The surface covered by the binder is a largely nonpolar patch of loops, short stretches of strand and helices on methylated-DNA--[protein]-cysteine S-methyltransferase, a DNA repair protein, here from Alphaproteobacteria. All structures and outcomes below are computed, with each effect on binding judged from a modelled interface and none measured.

Target sequence: LSGPSRLHDLFIAQEAATPGEVRRRGAGMKLRWGWAPTPFGKGLFVMAERGLAGLAFSDGDDDSTFADMHRRFPAADWIRDDMAAQATALHAFAGGEGPLPVVLIGSPYHVQVWKALLRIPAGETATYGQVACWAGKPKAFQATGGAIGANPISLLIPCHRAIGKSGKLTGYHWGLARKAAILGMEAVAAAG

Starting binder, 64 residues: MSERERYLKRLKKIMNKAYVGMLIGFDKMYDKLPEEERKEFKKEAAKVIELFAEAMEELEELMQ

The predicted pose of the binder on its target:
């Protein structure tokens, strides 16, 4: 596979939510959400006004997957819109025009960890300790692991590229098999 | 062909290629796992394959 259809050619234009937006837990926000097919299975997409706010993959229990995401913004107005989800999936995975806008909604440290994860190139991995160092708190291993597990935008914020201290894959929120699948897909795409 | 139709065809090609990568990823992870974790991993991998197949079916419906 060559050219713009490769998965990791996507550019992300990220923006962090304000402290007020985080405190409100979604109050005053309209979130469009829906399901769309992706190379990694059926994805739950959550779109805020300024960009994608969430992406999760169903493990066969769609209600549990939605509930997990809903807990992040329980005060928001959730509007089902599978067409918007499909358009976002096509932009992200089928080579849409221009950068994909995303909004990072989390504590200041969570945002720093998610930005640090974005520094890991496709096809490579980093330890939780390395991510903590890049996020500015090299001794905060547990807090960094918590932030990695709280990643609201699976795949695009590449928490699957973070591994435990001994190389173990424990703690990956979306399951070891899905993490292995994603890493394999990225390695094949990188080889080109 | 509409822009949407073009992107759906491209997504299908990407998903077909991703399937090969998925299988390679499973094989590599299986080899790294302790023996006692391998049986559960194989069950999880089979479920991921099933979920991938469901996603492909959905994509094909969108392309009709």
């Amino acid at each position: 596979l060559s050219g713009p259809s490769r998965l990791h050619d996507l550019f992300i234009a990220q923006e962090a939510a304000t402290p007020g937006e985080v405190r409100r837990r979604g109050a005053g926000m309209k979130l469009r959400w829906g399901w769309a097919p992706t190379p990694f299975g059926k994805g739950l997409f959550v779109m805020a006004e300024r960009g994608l706010a969430g992406l999760a993959f169903s493990d066969g229990d769609d209600d549990s997957t939605f509930a997990d995401m809903h807990r992040r913004f329980p005060a928001a107005d959730w509007i089902r819109d599978d067409m918007a989800a499909q358009a976002t999936a096509l932009h992200a995975f089928a080579g849409g025009e221009g950068p994909l806008p995303v909004v990072l909604i989390g504590s200041p440290y969570h945002v720093q960890v998610w930005k640090a994860l974005l520094r890991i190139p496709a096809g490579e991995t980093a330890t939780y300790g390395q991510v903590a160092c890049w996020a500015g708190k090299p001794k905060a291993f547990q807090a960094t692991g918590g932030a990695i597990g709280a990643n609201p935008i699976s795949l695009l914020i590449p928490c699957h590229r973070a591994i435990g201290k001994s190389g173990k894959l424990t703690g990956y929120h979306w399951g070891l098999a899905r993490k292995a699948a994603i890493l394999g897909m990225e390695a094949v795409a990188a080889a080109g | 062909m509409s822009e949407r139709e073009r992107y759906l065809k491209r997504l299908k090609k990407i998903m077909n290629k991703a399937y090969v990568g998925m299988l390679i990823g499973f094989d590599k992870m299986y080899d790294k796992l302790p023996e006692e974790e391998r049986k559960e991993f194989k069950k999880e991998a089979a479920k991921v394959i099933e979920l991938f197949a469901e996603a492909m079916e959905e994509l094909e419906e969108l392309m009709q």

The binder lays two helices across the target loop around P39. Its first helix runs from the target's L90 and A94, over that loop, to the alanine-rich target helix bearing A177, A180 and A181. Its second returns past the target's D59 and P37. Mutations always refer to the binder, and the starting design is the current lead until a variant displaces it.

Trial 1, F26M/K47H/F52V, underperforms the current lead by a wide margin in silico. In the lead, F26 rests on the target's A177 and A181, K47 hydrogen-bonds to the backbone of target D59, and F52 lies against target P39. The variant has no reliable pose, so its contacts cannot be read. Shrinking both rings and shortening the lysine may remove too much support at once.

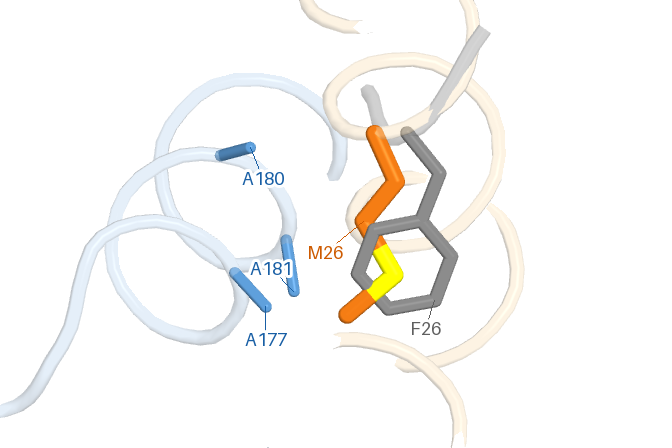
F26M near target A177, A180 and A181, with the variant overlaid on the earlier pose; old side chains are gray, new ones orange and target residues blue. These views use one predicted model apiece and draw its polar contacts as dashes; only those that persist from model to model count as bonds in the text.

In trial 2, N16E/K39E/F52Q outperforms the starting design in silico. Binder positions 16 and 39 have no persistent target contact before or after, while Q52 only grazes the target's P39 and G41, where phenylalanine packed on the proline. An amide may suit the exposed backbone of this loop, and the glutamates could act through charge or helix stability, but their contributions cannot be separated. All three mutations are carried forward.

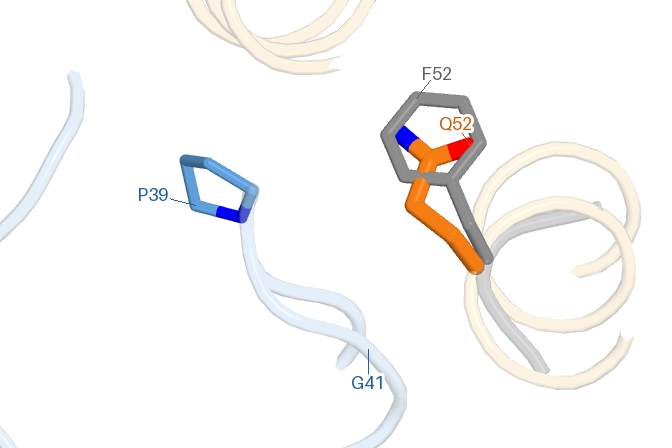
F52Q beside target P39 and G41.

Trial 3 makes R4A, which underperforms in silico. In the current lead, R4 reaches from the start of the first helix to hydrogen-bond with the target's Q86, and alanine keeps no stable contact. Since nothing else is mutated, that long polar side chain appears to help secure this end of the interface. Arginine stays.

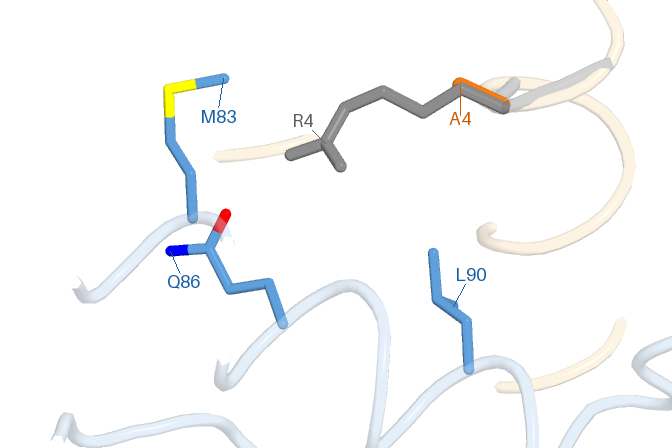
R4A with target M83, Q86 and L90.

Y7L, in trial 4, outperforms the current lead in silico and is kept. Tyrosine covered the target's L90, A94 and G95, whereas leucine keeps L90 and A94 and lets go of the glycine. A compact aliphatic group probably fits this shallow nonpolar spot more comfortably than a ring does, even though it covers less.

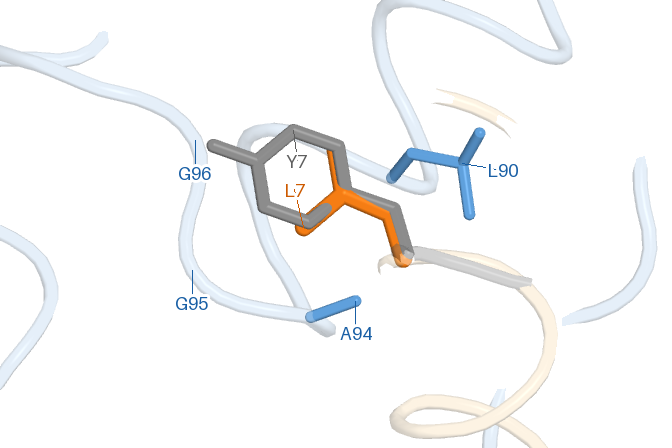
Y7L with target L90, A94, G95 and G96.

With F26L, trial 5 comes out level with the current lead in silico. Leucine sits on the target's A177 and A181 just as phenylalanine does, although binder F41 loses touch with target A180. These alanine methyl groups seem to need a hydrophobic partner without requiring an aromatic one. The lead retains F26.

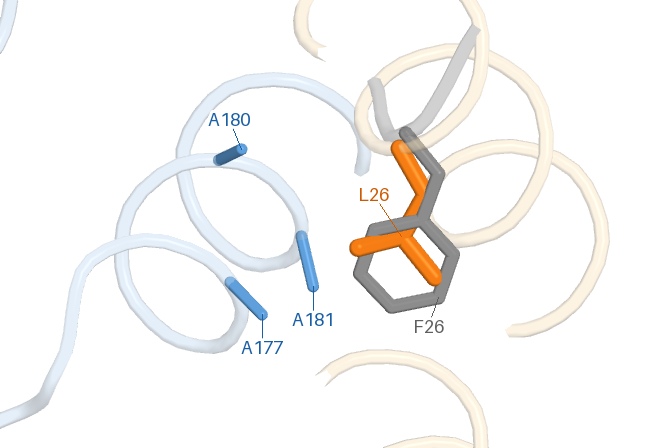
F26L against target A177, A180 and A181.

Trial 6 introduces M29Q, and the variant outperforms the current lead in silico. Methionine lay on the target's L176 and A180; glutamine keeps A180 and trades L176 for L169. Further off, binder A18, M22 and Q52 all gain contact with target F40, while binder F41 leaves L176 and A180. Glutamine has no evident hydrogen bond here, so the benefit may come from a small resettling of the binder onto F40. M29Q joins the lead.

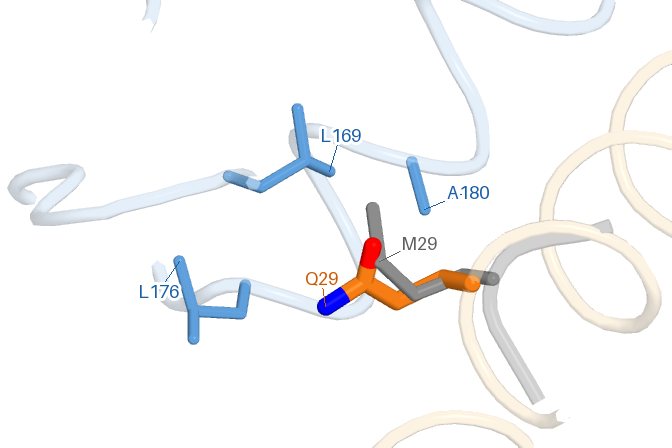
M29Q among target L169, L176 and A180.

In trial 7, L8V/G25I/E44V underperforms heavily in silico. V8 still meets the target's L90, and V44 packs on target A177, which glutamate only brushed. Glycine 25 skimmed the target's A180 and G184, whereas isoleucine presses on A181, G184 and M185. Meanwhile, binder A18 loses target F40, Q29 loses L169 and V48 loses A177. My guess is that the added bulk props the binder off the target helix, though no single mutation can be blamed. The lead is unchanged.

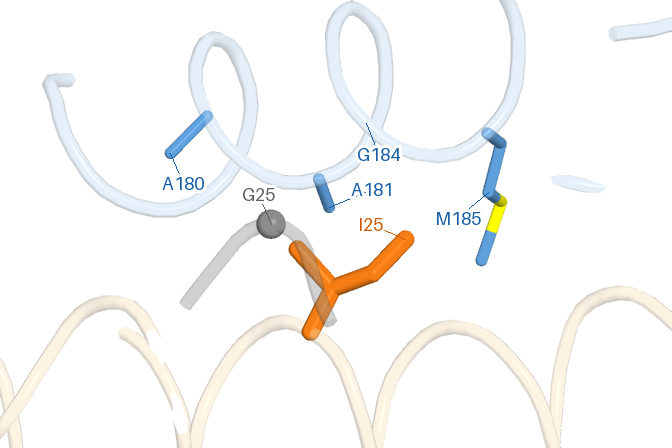
G25I facing target A180, A181, G184 and M185.

Trial 8, E58S, neither outperforms nor underperforms the current lead in silico. Binder E58 forms a salt bridge with the target's K42, and serine makes no lasting contact in its place. An ion pair at the rim, competing with water, may contribute little overall. The mutation is not adopted.

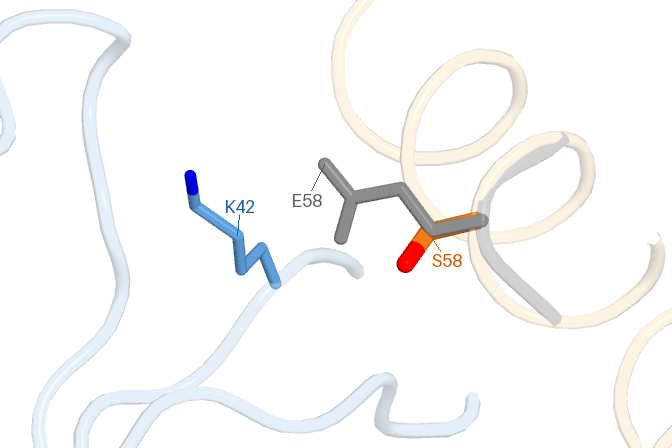
E58S near target K42.

L51P follows in trial 9 and underperforms severely in silico. Proline still touches the target's D59, as leucine did, and binder M15 picks up target P37, but A18 and Q52 both come away from target F40. Proline lacks the amide hydrogen that a helix needs, so it probably distorts the second helix just beside Q52. Leucine remains.

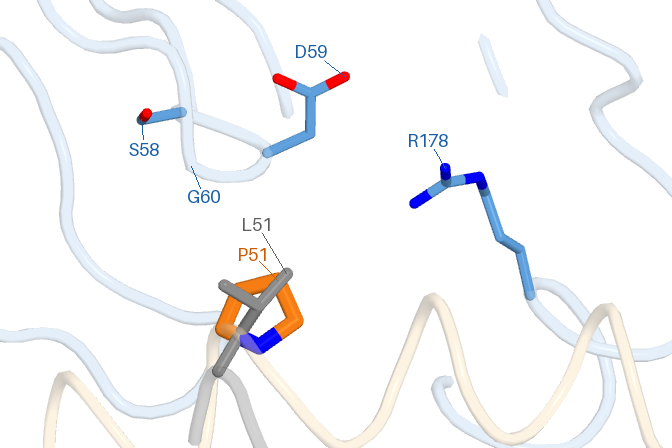
L51P with target S58, D59, G60 and R178.

Trial 10 combines R4S/L7W/L62M and substantially underperforms the current lead in silico. Serine gives up the hydrogen bond from R4 to target Q86. Tryptophan spreads beyond the target's L90 and A94 onto G95 and G96, while M62 keeps leucine's contacts with target P37 and Q86. The result agrees with the earlier cost of removing R4 and the preference for leucine over a ring at position 7, though neither effect is isolated here.

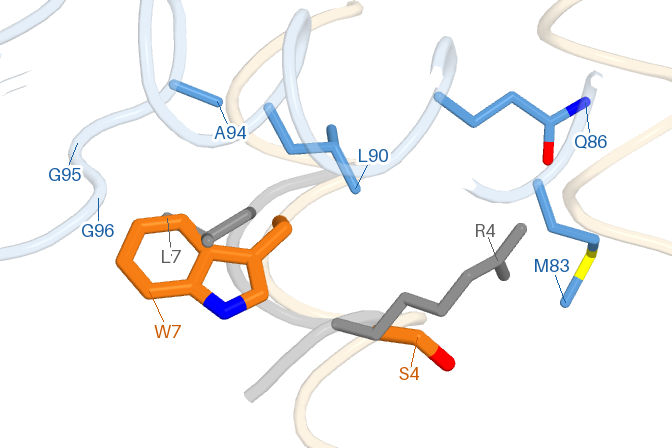
L7W and R4S with target M83, Q86, L90, A94, G95 and G96.

R4Y/F41W/L59E, tested in trial 11, also underperforms by a long way in silico. Tyrosine preserves the hydrogen bond to target Q86 and adds packing on L90. Binder W41 extends from the target's A177 to L176 and A180, while Q29 loses A180. Binder E59 still lies against target P37, but puts a charge where leucine offered a nonpolar surface. That charge, or crowding by tryptophan, could outweigh the added packing; the contacts alone do not settle it.

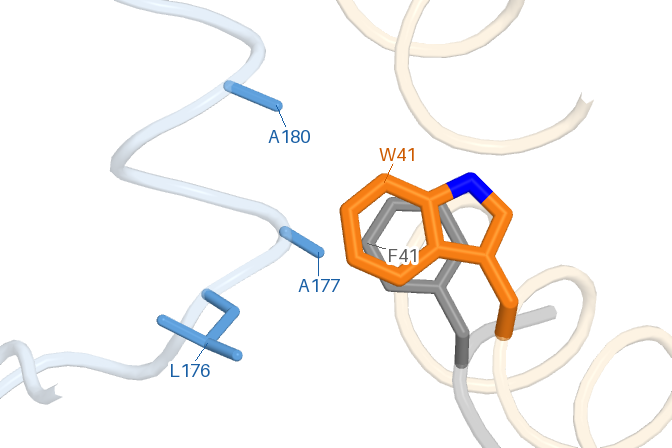
F41W beside target L176, A177 and A180.

For trial 12 the mutation is A18V, which matches the current lead in silico. Valine touches the same target residues as alanine, P39, F40 and M185, and binder I24 gains a contact with target V188. There seems to be room for a slightly larger side chain at this central position, but no predicted reward for it, so alanine stays.

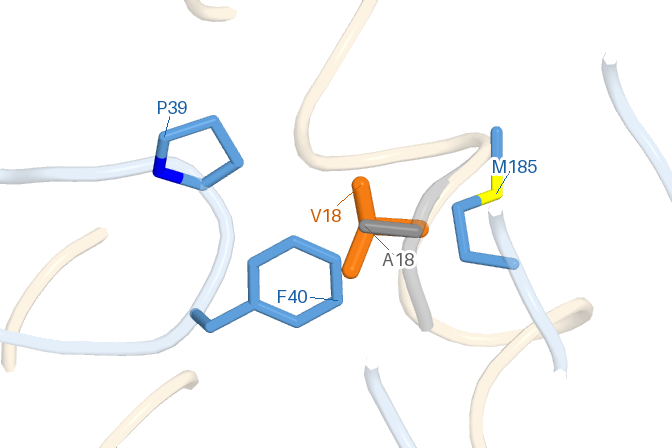
A18V against target P39, F40 and M185.

Trial 13, R10A/L11D/M22A, underperforms in silico. A10 loses arginine's packing on the target's A94, D11 abandons the target's P39 and L90, and A22 keeps target A181 but no longer reaches F40. Binder R4 and L7 also lose their partners, although binder E58 gains target P37. The beginning of the first helix appears to peel away, plausibly because aspartate is a poor occupant of the hydrophobic site that L11 filled, though both truncations may contribute.

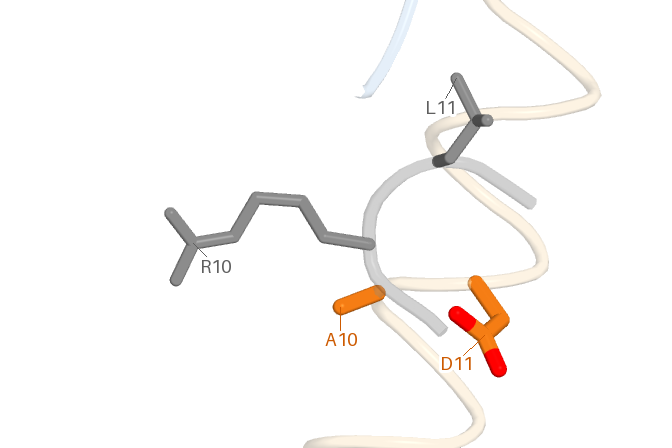
L11D and R10A, with the old binder overlaid on the new pose and no target residue near enough to draw.

Trial 14 returns to F26L, now alongside Q29, and again ties with the current lead in silico. Leucine keeps the target's A177 and A181. Binder A18, M22 and Q52 lose target F40, but M22 gains M185, K17 gains V188, and Q52 hydrogen-bonds to the backbone of target G41. Losing F40 is therefore not always costly, perhaps because other contacts can compensate. Phenylalanine is retained.

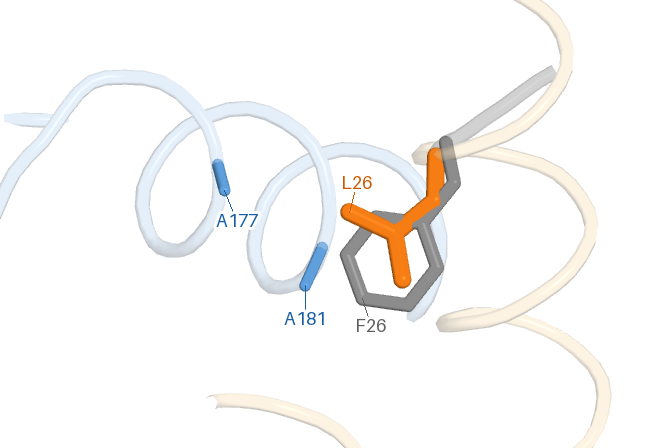
F26L over target A177 and A181.

In trial 15, M15V/G21I/K32N greatly underperforms the current lead in silico. V15 holds the target's P39 but falls short of T38, which methionine reached, and N32 loses lysine's glancing contact with target G167. Isoleucine packs on the target's M185 and V188, where glycine 21 lay lightly along the helix. Binder A18 and M22 lose target F40, and Q29 loses L169. As with G25I, a bulky replacement for glycine may act as a wedge, but the accompanying mutations leave that uncertain.

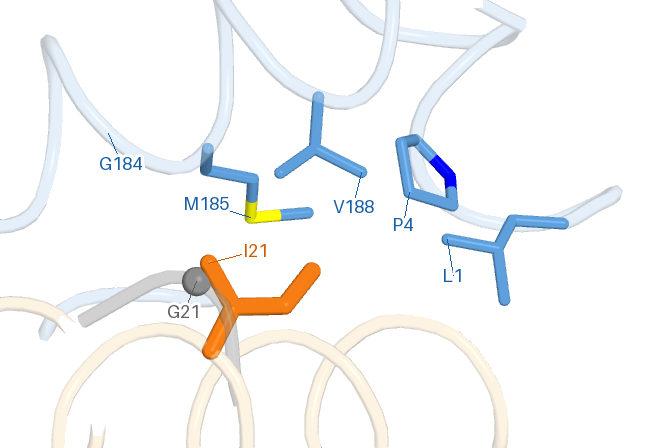
G21I with target G184, M185 and V188.

Trial 16 tries E58Q and performs on a par with the current lead in silico. The salt bridge to target K42 gives way to packing on the target's A36, P37 and K42, and binder L11 gains target F93. Together with the serine result, this suggests that the charge at binder position 58 is dispensable. The lead keeps glutamate.

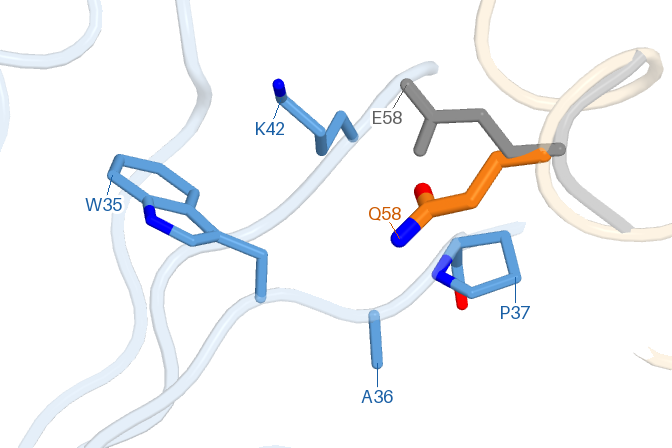
E58Q with target W35, A36, P37 and K42.

L8Q/F41Y/K47I, in trial 17, underperforms drastically in silico. In the current lead, L8 packs on target L90, F41 on target A177, and K47 donates a hydrogen bond to the backbone of target D59. The variant's placement is too uncertain to assign new contacts. It adds polar groups at nonpolar contacts and removes the lysine donor, any of which could matter. Both variants lacking a dependable pose replace K47, which is suggestive but not conclusive.

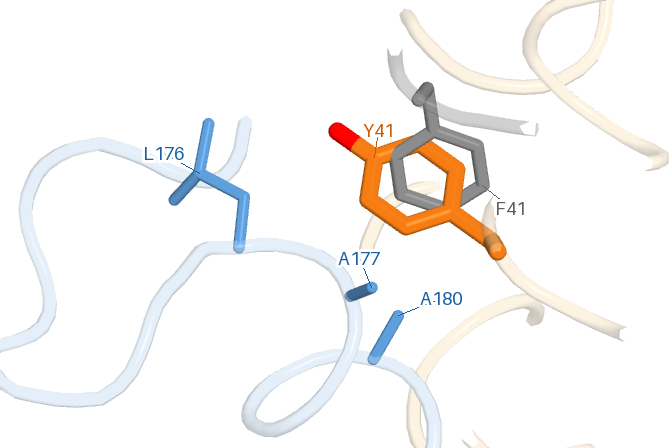
F41Y near target L176, A177 and A180, with the variant overlaid on the earlier pose.

The best design is thus the one from trial 6, carrying Y7L/N16E/M29Q/K39E/F52Q. It far outperforms the starting binder in silico, and its interface is predicted with confidence. In that model, Q52 hydrogen-bonds to the backbone of target P39 and packs on F40.

Final sequence: MSERERLLKRLKKIMEKAYVGMLIGFDKQYDKLPEEEREEFKKEAAKVIELQAEAMEELEELMQ

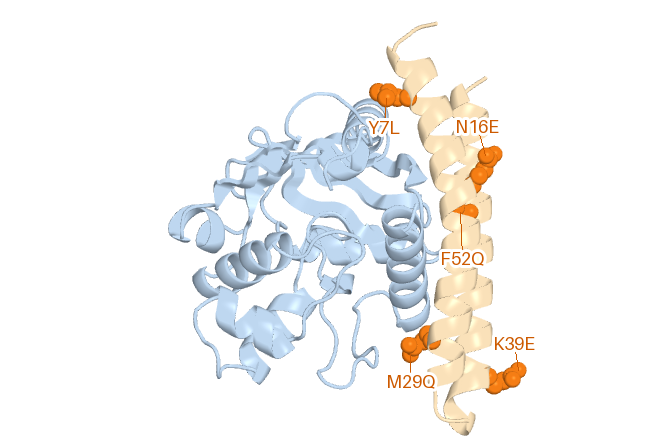
The final complex, with the target pale blue, the binder pale orange and side chains that differ from the start shown as orange spheres.

For this target, the predictions favor a well-fitted nonpolar core with polar side chains at selected sites. Binder L11, I14, M15, A18 and M22 cover the target's P39 and F40, and A55, L59 and L62 cover P37. At the target's L90 and A94, the models prefer leucine to tyrosine at binder position 7, with R4 reaching Q86 nearby. The alanine-rich target helix accepts phenylalanine or leucine at binder position 26, flanked by F41 and V48, and glutamine is favored over methionine at 29. Q52 and K47 supply hydrogen bonds to the target backbone and look worth keeping, although neither is tested alone. Binder position 58 tolerates neutral polar replacements.

The predictions argue most directly against shortening R4 to alanine or putting proline at binder position 51. With less certainty, since the evidence comes from combined mutations, they disfavor bulk at binder glycines 21 and 25, tryptophan at 7 or 41, and acidic residues in place of L11 or L59. On this shallow surface, a side chain that touches more of the target does not necessarily improve predicted binding.